Q: What surface does the binder cover on this target, the HipA N-terminal subdomain 1 domain-containing protein from Vibrio?

A: It covers a largely hydrophobic patch built from helices, a short stretch of strand and neighbouring loops. The structures and binding outcomes here are all computed, with no measured affinities behind them.

Q: The target sequence, possibly one domain of the protein, is: MSKLQQLDVFIGTNTKLGRLILPIGTETEFSFIYEDEWKHTGFPISPHIPFDDQASPRSIENYLRKLLPEGEAFEEMIQNTTISKNNTFGLIRKLGAETSGELSCKGKR

The starting binder, a nanobody, is: QVQLVESGGGLVQAGGSLRLSCAASGSISGYIIWGWYRQAPGKQRELVAAILSDDYIGYADSVKGRFTLSRDNAKNTVYLQMNSLKPEDTAVYYCNVQRFLSYWGQGTQVTVSS

Predicted structure:
Amino acid sequence: MSKLQQLDVFIGTNTKLGRLILPIGTETEFSFIYEDEWKHTGFPISPHIPFDDQASPRSIENYLRKLLPEGEAFEEMIQNTTISKNNTFGLIRKLGAETSGELSCKGKR
Amino acid sequence: QVQLVESGGGLVQAGGSLRLSCAASGSISGYIIWGWYRQAPGKQRELVAAILSDDYIGYADSVKGRFTLSRDNAKNTVYLQMNSLKPEDTAVYYCNVQRFLSYWGQGTQVTVSS
Repeated sequence: MSKLQQLDVFIGTNTKLGRLILPIGTETEFSFIYEDEWKHTGFPISPHIPFDDQASPRSIENYLRKLLPEGEAFEEMIQNTTISKNNTFGLIRKLGAETSGELSCKGKR
Repeated sequence: QVQLVESGGGLVQAGGSLRLSCAASGSISGYIIWGWYRQAPGKQRELVAAILSDDYIGYADSVKGRFTLSRDNAKNTVYLQMNSLKPEDTAVYYCNVQRFLSYWGQGTQVTVSS
């Protein structure tokens, strides 16, 4: 039985568009699943993450890396945490928990 | 921190056009969503159009073919060209940028008279 880490992904203030999923024990086997309602009313968050819910782990991780700060801001973030710079999921979760929530990747617990 | 200033709203007759502008102060590189929402009286705020990463643009079905979103990176500005306006387009239009934090402008009123 595999356990999963999951974040709910929102656009705007309160519109859930999907879920980011990472099996425990991996750092790169991402899945992204759109909410059915968002598929009817919205559009994909990236041309590389289409509504078929079959985006590759690489395409999903590339999207997530774009959400992270760049340059000096990224270096400052890494210095203030014990999370590895290669732990994309952990960094995204930390940023989502520390923001006042307009874009949020909230943990499902 | 990003501040957003909208302009270009106003009163226009049905069938007319308006161009909304949203100028951002501060760097928006790395933000993945930059676009427009609108809210009519008594309704929920709805997404109108947004530029996503890599210049991919999404439009609400109700505005496709009539509205065009574009950006000028040198001016840190996005534009919403609204053509063939209908009374149903009457709303306050809000500019939004989003990465983790969502930043909103104060809104600009668009009123389309029949």

With residues numbered sequentially along each chain, rather than by an antibody scheme, what does L52→Y + G58→P do in the binder's CDR2?

A: It is predicted to diminish binding relative to the start, our running best. Binder L52 lies against target F43 and I45, and binder G58 grazes F43. The variant cannot be placed reliably; a bulky ring or a stiffened backbone may be responsible.

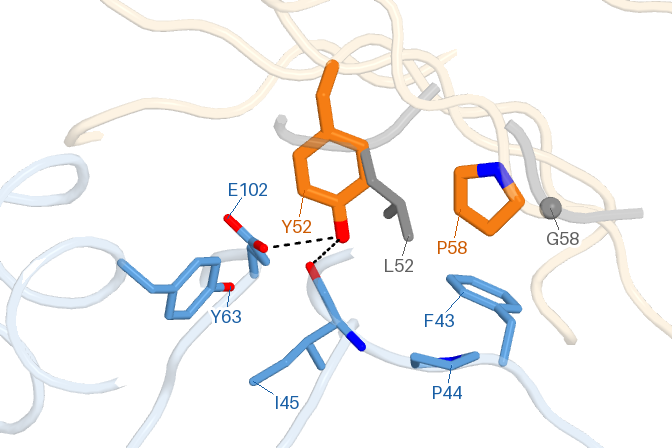
L52→Y + G58→P near target F43, I45 and Y63, with old side chains gray, new ones orange and target residues blue. These views use one predicted model apiece and draw its polar contacts as dashes; only those that persist from model to model count as bonds in the text.

Q: What about S53→N + D54→W in CDR2, with L101→W + S102→K in CDR3?

A: This variant is less likely to bind, by the model, and its position is uncertain. It gives up binder D54's salt bridge to target K66 and puts a large ring where binder L101 meets target T99 and S100. Either might hurt.

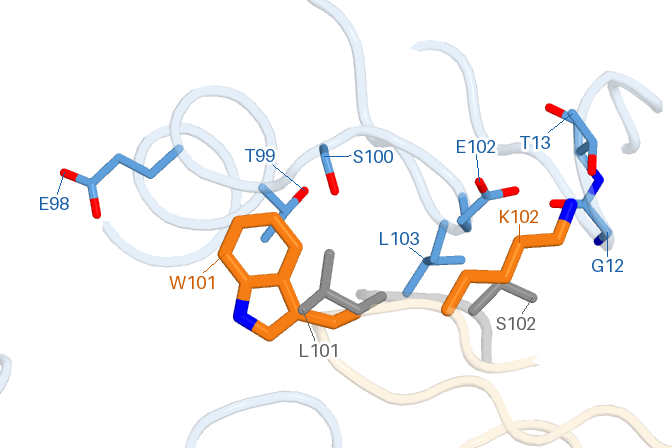
S102→K + L101→W laid onto the earlier design's pose, near target G12, T99 and E102.

Q: How does Q98→G + L101→K in CDR3 fare?

A: Predicted binding is about unchanged, so the running best stays. Binder Q98's hydrogen bonds to the backbone of target F10 and G12 vanish, and K101 only brushes target G101. The binder shifts, and new contacts, including a backbone hydrogen bond from its F100 to target T99, may compensate.

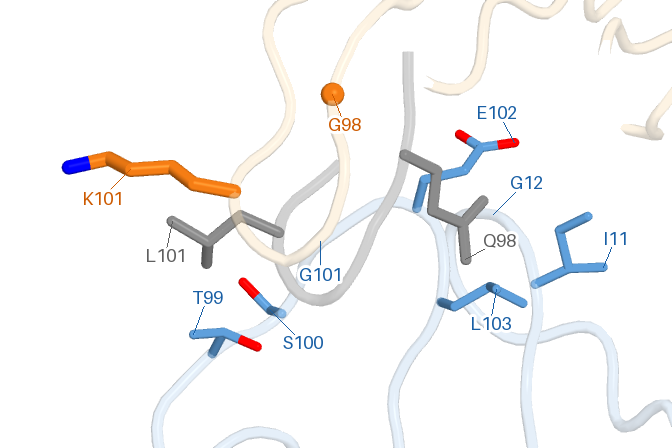
Q98→G + L101→K near target I11, G12, T99 and E102.

Q: And Y56→I + G58→H in CDR2?

A: The pair is predicted to boost binding and becomes the running best. Binder I56 keeps the tyrosine's contact with target P47, though not S46. Where glycine had no side chain to offer, binder H58 rests against target G42 and F43 and hydrogen-bonds to the G42 backbone. That plausibly helps, but both substitutions arrive together and the binder also shifts.

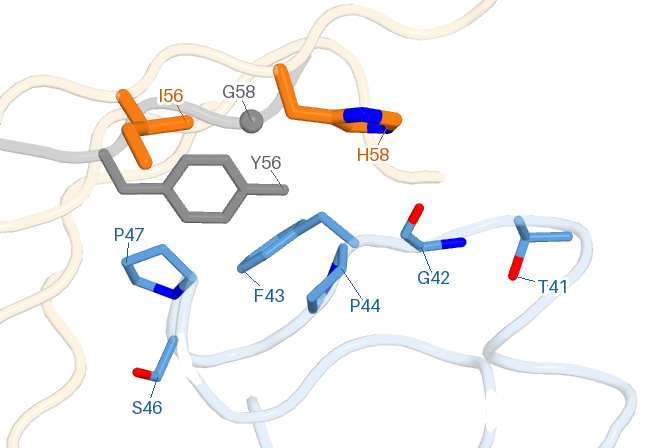
Y56→I + G58→H near target G42, F43, S46 and P47.

Q: What happens with F100→I + S102→T in CDR3?

A: Predicted binding diminishes. Binder F100 occupies a hydrophobic patch including target L67, I92 and L95, while binder S102 touches target G12. Both replacements branch close to the backbone and might fit differently, but without a dependable structure neither can be singled out.

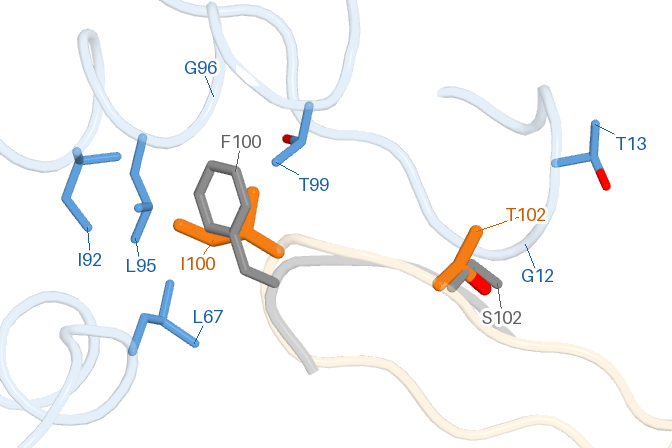
F100→I + S102→T near target G12, L67, I92 and L95.

Q: How about G30→N + I33→M in CDR1, with R99→S + F100→W?

A: The model finds this far less likely to bind and settles on no clear arrangement. Binder G30 and R99 have little target contact to lose. Tryptophan may crowd the patch around target L67 and L95, or methionine may disturb binder I33's fit against target F43.

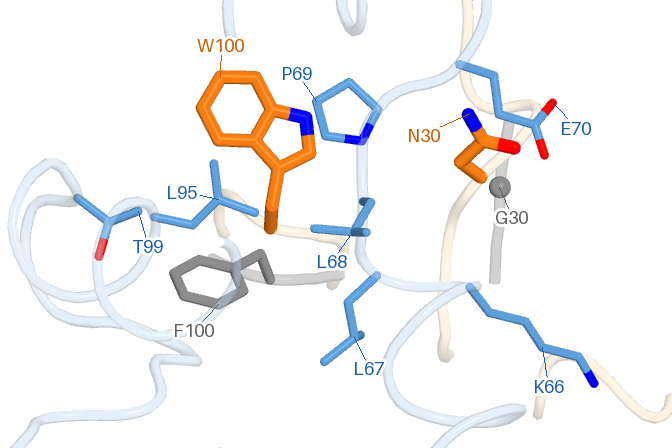
F100→W + G30→N near target L67, E70 and L95.

Q: What comes of L52→F + R99→K + L101→S + S102→R?

A: Predicted binding falls sharply, with no trustworthy placement. The variant enlarges the binder residues touching target F43 and G12, and removes the leucine lying against target T99 and E102. Crowding and lost packing are both possible.

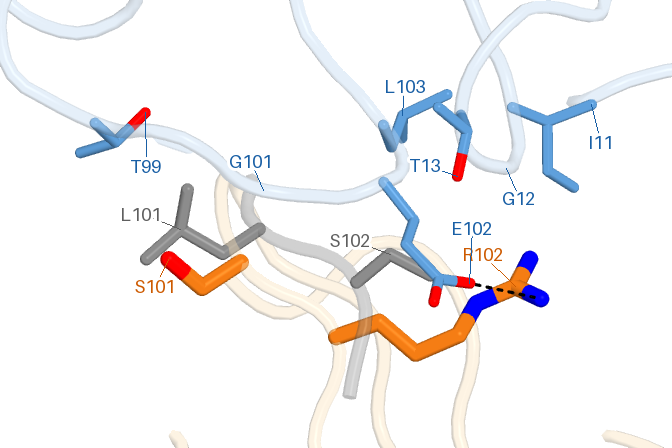
S102→R + L101→S near target G12, T99 and E102.

Q: And G30→N + Y31→F + L52→T + L101→R, spanning all three CDRs?

A: This variant is more likely to bind, by the model, and all four substitutions enter the running best. Binder N30 hydrogen-bonds to the backbone of target L68, whereas glycine only skimmed E70. Binder T52 and R101 maintain contact with target F43 and T99, respectively. Binder F31 loses the tyrosine's hydrogen bond to target I45 and most of its packing, but binder I32 now reaches I45. The credit cannot be divided.

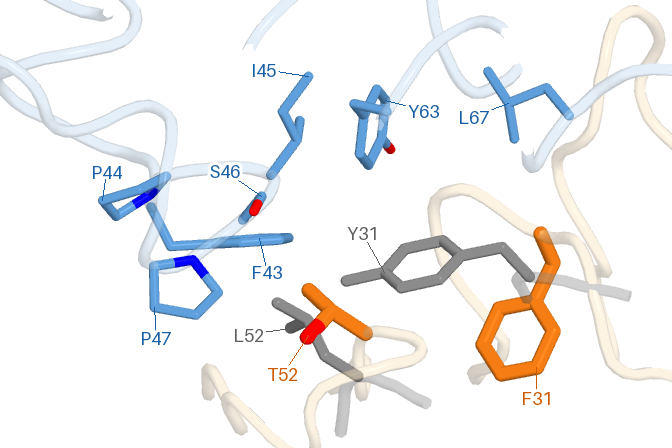
Y31→F + L52→T near target F43, I45 and Y63.

Q: What does N30→D + I56→L + F100→V + R101→K do?

A: It is predicted to diminish binding. Binder D30 loses the hydrogen bond to target L68, L56 moves from target S46 and P47 to F43, and K101 still touches target T99. Binder V100 reaches target L67 and L95 but not I92. Thinner packing may outweigh the new bonds, including a restored salt bridge to target K66.

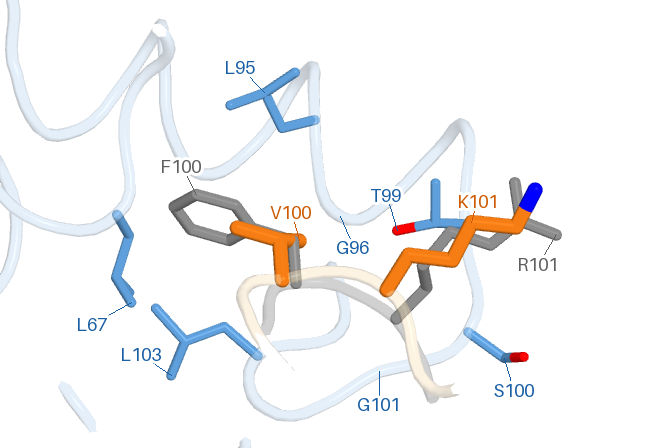
F100→V + R101→K near target L67, L95 and T99.

Q: What about F100→I alone?

A: Binding is predicted to get a boost, making this the running best. Binder I100 retains target L67, I92 and L95, giving up L103, and binder R99 gains a hydrogen bond to the L67 backbone. A compact hydrophobic side chain may let the loop seat better. Its earlier setback alongside S102→T could reflect that partner or the different background.

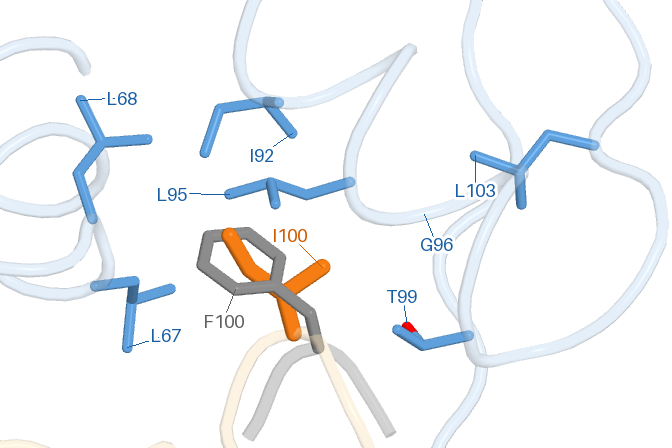
F100→I near target L67, I92 and L95.

Q: How does T52→G + D55→G + I56→Y + H58→G in CDR2 fare?

A: It is much less likely to bind, by the model. Binder position 52 loses target F43 and I45, and position 58 loses G42 and nearly all contact with F43. Binder Y56 turns to target F43 and P44, while position 55 stays unengaged. The glycines probably strip away packing and loosen the loop.

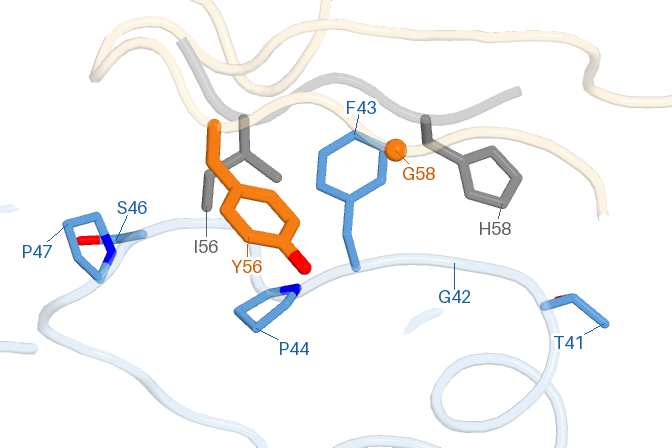
I56→Y + H58→G near target G42, F43, P44 and S46.

Q: And W34→L, at the end of CDR1?

A: Predicted binding holds steady, and the running best stays. Neither side chain makes lasting contact with the target, and the gains and losses elsewhere seem to cancel.

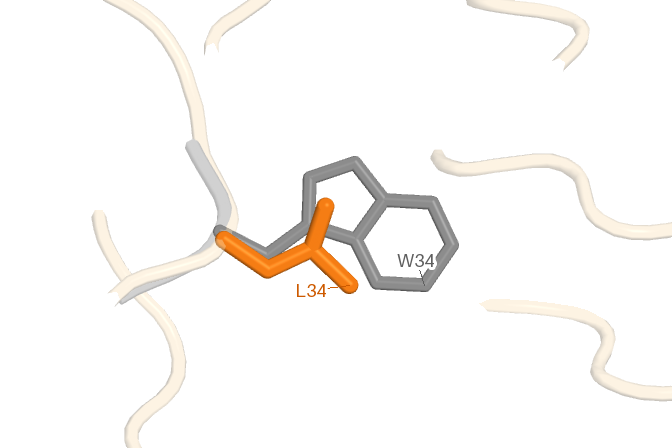
W34→L, with no target residue close enough to draw.

Q: What does D55→G do by itself?

A: It leaves predicted binding essentially the same and is not carried forward. Neither residue engages the target, suggesting that the other substitutions drove the loss when it appeared in the CDR2 group.

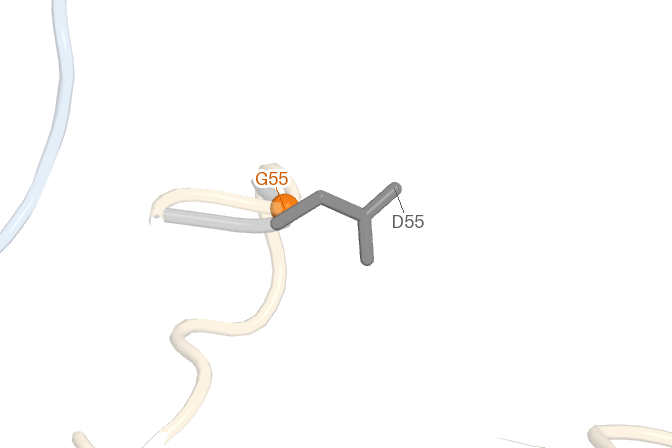
D55→G, which has no target residue near enough to show.

Q: How about F31→Y + I33→V + R99→Q + I100→N?

A: Predicted binding is greatly diminished, and the model cannot position the binder with confidence. Polar asparagine seems a poor partner for target L67, I92 and L95. The variant also shortens binder I33, which touches target F43, and replaces binder R99, which hydrogen-bonds to target L67.

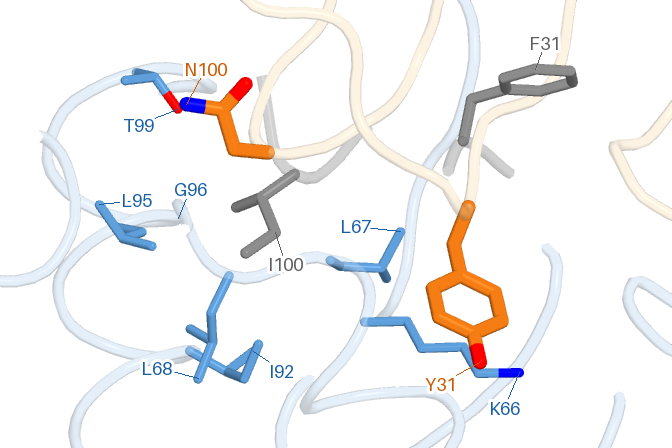
I100→N + F31→Y laid onto the earlier design's pose, near target L67, I92 and L95.

Q: What happens with I56→V + Q98→E?

A: The pair is less likely to bind, by the model. Binder V56 no longer reaches target S46. Binder E98 keeps glutamine's contacts with target I11 and G12 and adds a hydrogen bond to target S104, but binder T52 and W104 lose target I45 and T13, respectively. Lost packing may count for more than the added bonding.

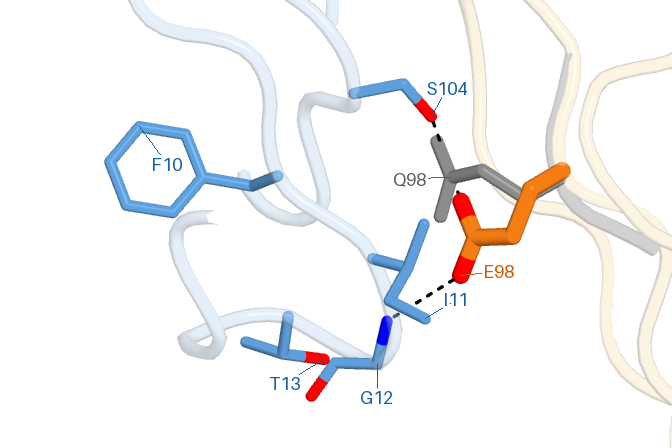
Q98→E near target I11, G12 and S104.

Q: And I33→M + D54→E + I56→Y + R101→G?

A: A large drop in binding is predicted. Binder M33 adds target I11 to its F43 contact, and E54 still touches target P47. However, binder Y56 trades target S46 for F43, G101 scarcely reaches target T99, and binder R99's hydrogen bond disappears. These losses may add up.

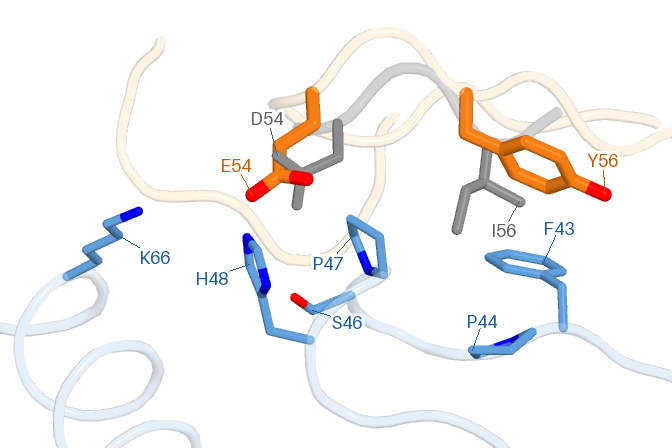
D54→E + I56→Y near target F43, S46 and P47.

Q: What comes of N30→R + F31→Y + I33→D + R101→Q?

A: By the model, this variant is far less likely to bind, and its placement is unresolved. Aspartate puts a charge where binder I33 meets the ring of target F43, and arginine at binder position 30 may repel target K66. The effect of Q101 beside target T99 is unknown.

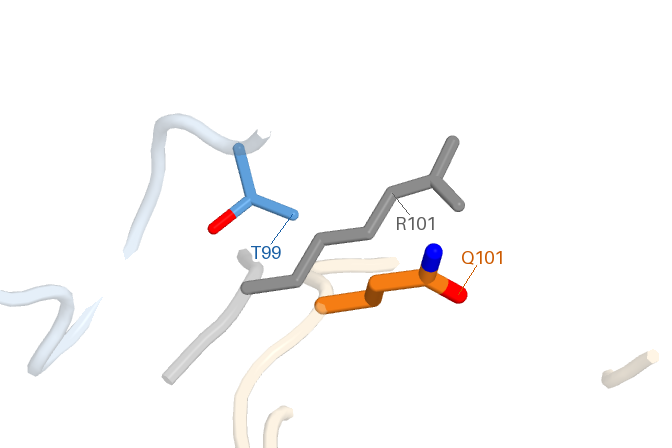
R101→Q beside target T99.

Q: How does F31→Y + I33→L + I56→M + I100→P fare?

A: It is predicted to diminish binding greatly. Binder L33 and M56 gain target I11 and P47, respectively, while Y31 remains marginal. Binder P100 misses target I92, and neighbouring R99 loses its hydrogen bond to target L67. Proline may distort CDR3, though it is not tested alone.

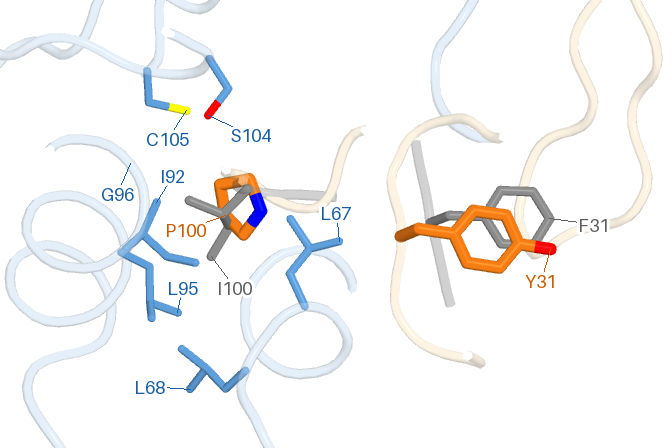
I100→P + F31→Y near target L67, I92 and L95.

Q: What about Q98→E alone?

A: Predicted binding diminishes. Binder E98 again keeps target I11 and G12 and adds a hydrogen bond to target S104, while binder W104 loses target T13. The mostly added contacts do not explain the decline; partly burying a charge may be costly.

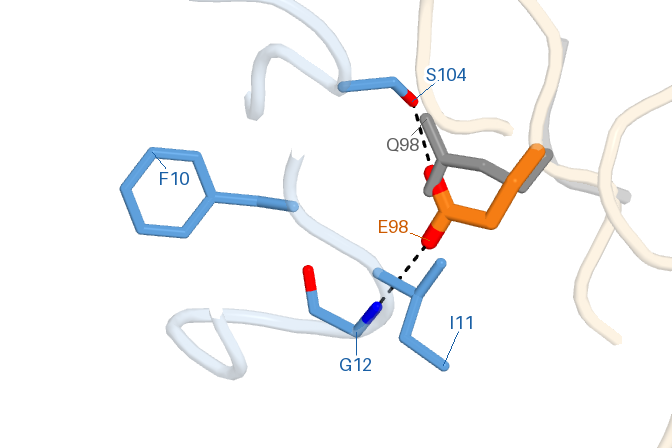
Q98→E near target F10, I11, G12 and S104.

Q: Which design comes out best overall?

A: It is the one carrying G30→N + Y31→F + L52→T + Y56→I + G58→H + F100→I + L101→R. The model finds it far more likely to bind than the start, with moderate confidence in the interface. Its sequence is: QVQLVESGGGLVQAGGSLRLSCAASGSISNFIIWGWYRQAPGKQRELVAAITSDDIIHYADSVKGRFTLSRDNAKNTVYLQMNSLKPEDTAVYYCNVQRIRSYWGQGTQVTVSS

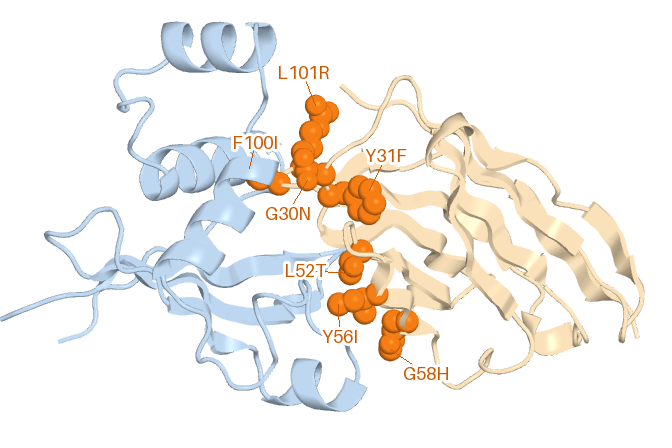
The whole final complex, with the target pale blue, the binder pale orange and side chains that differ from the start as orange spheres.

Q: What does this target want from a binder?

A: The predictions favor hydrophobic packing on two patches. Target L67, I92 and L95 suit isoleucine at binder position 100, the only improvement isolated to one substitution. The target loop from G42 to P47 is covered by binder I32, I33, T52, D54, I56 and H58, suggesting hydrophobic side chains at 32, 33 and 56, a compact one at 52, and a hydrogen-bonding ring at 58.

Around those patches, the predictions favor neutral glutamine over glutamate at binder position 98, beside target I11 and G12. The best design also has binder R99 hydrogen-bonded to the backbone of target L67, R101 against target T99, and N30 against target K66. Binder positions 34 and 55 tolerate the substitutions tried.

On evidence from combined substitutions, the predictions discourage aromatic rings or glycine at binder position 52, a charge at 33, and valine, proline, asparagine or tryptophan at 100. Extra hydrogen bonds alone do not ensure better predicted binding.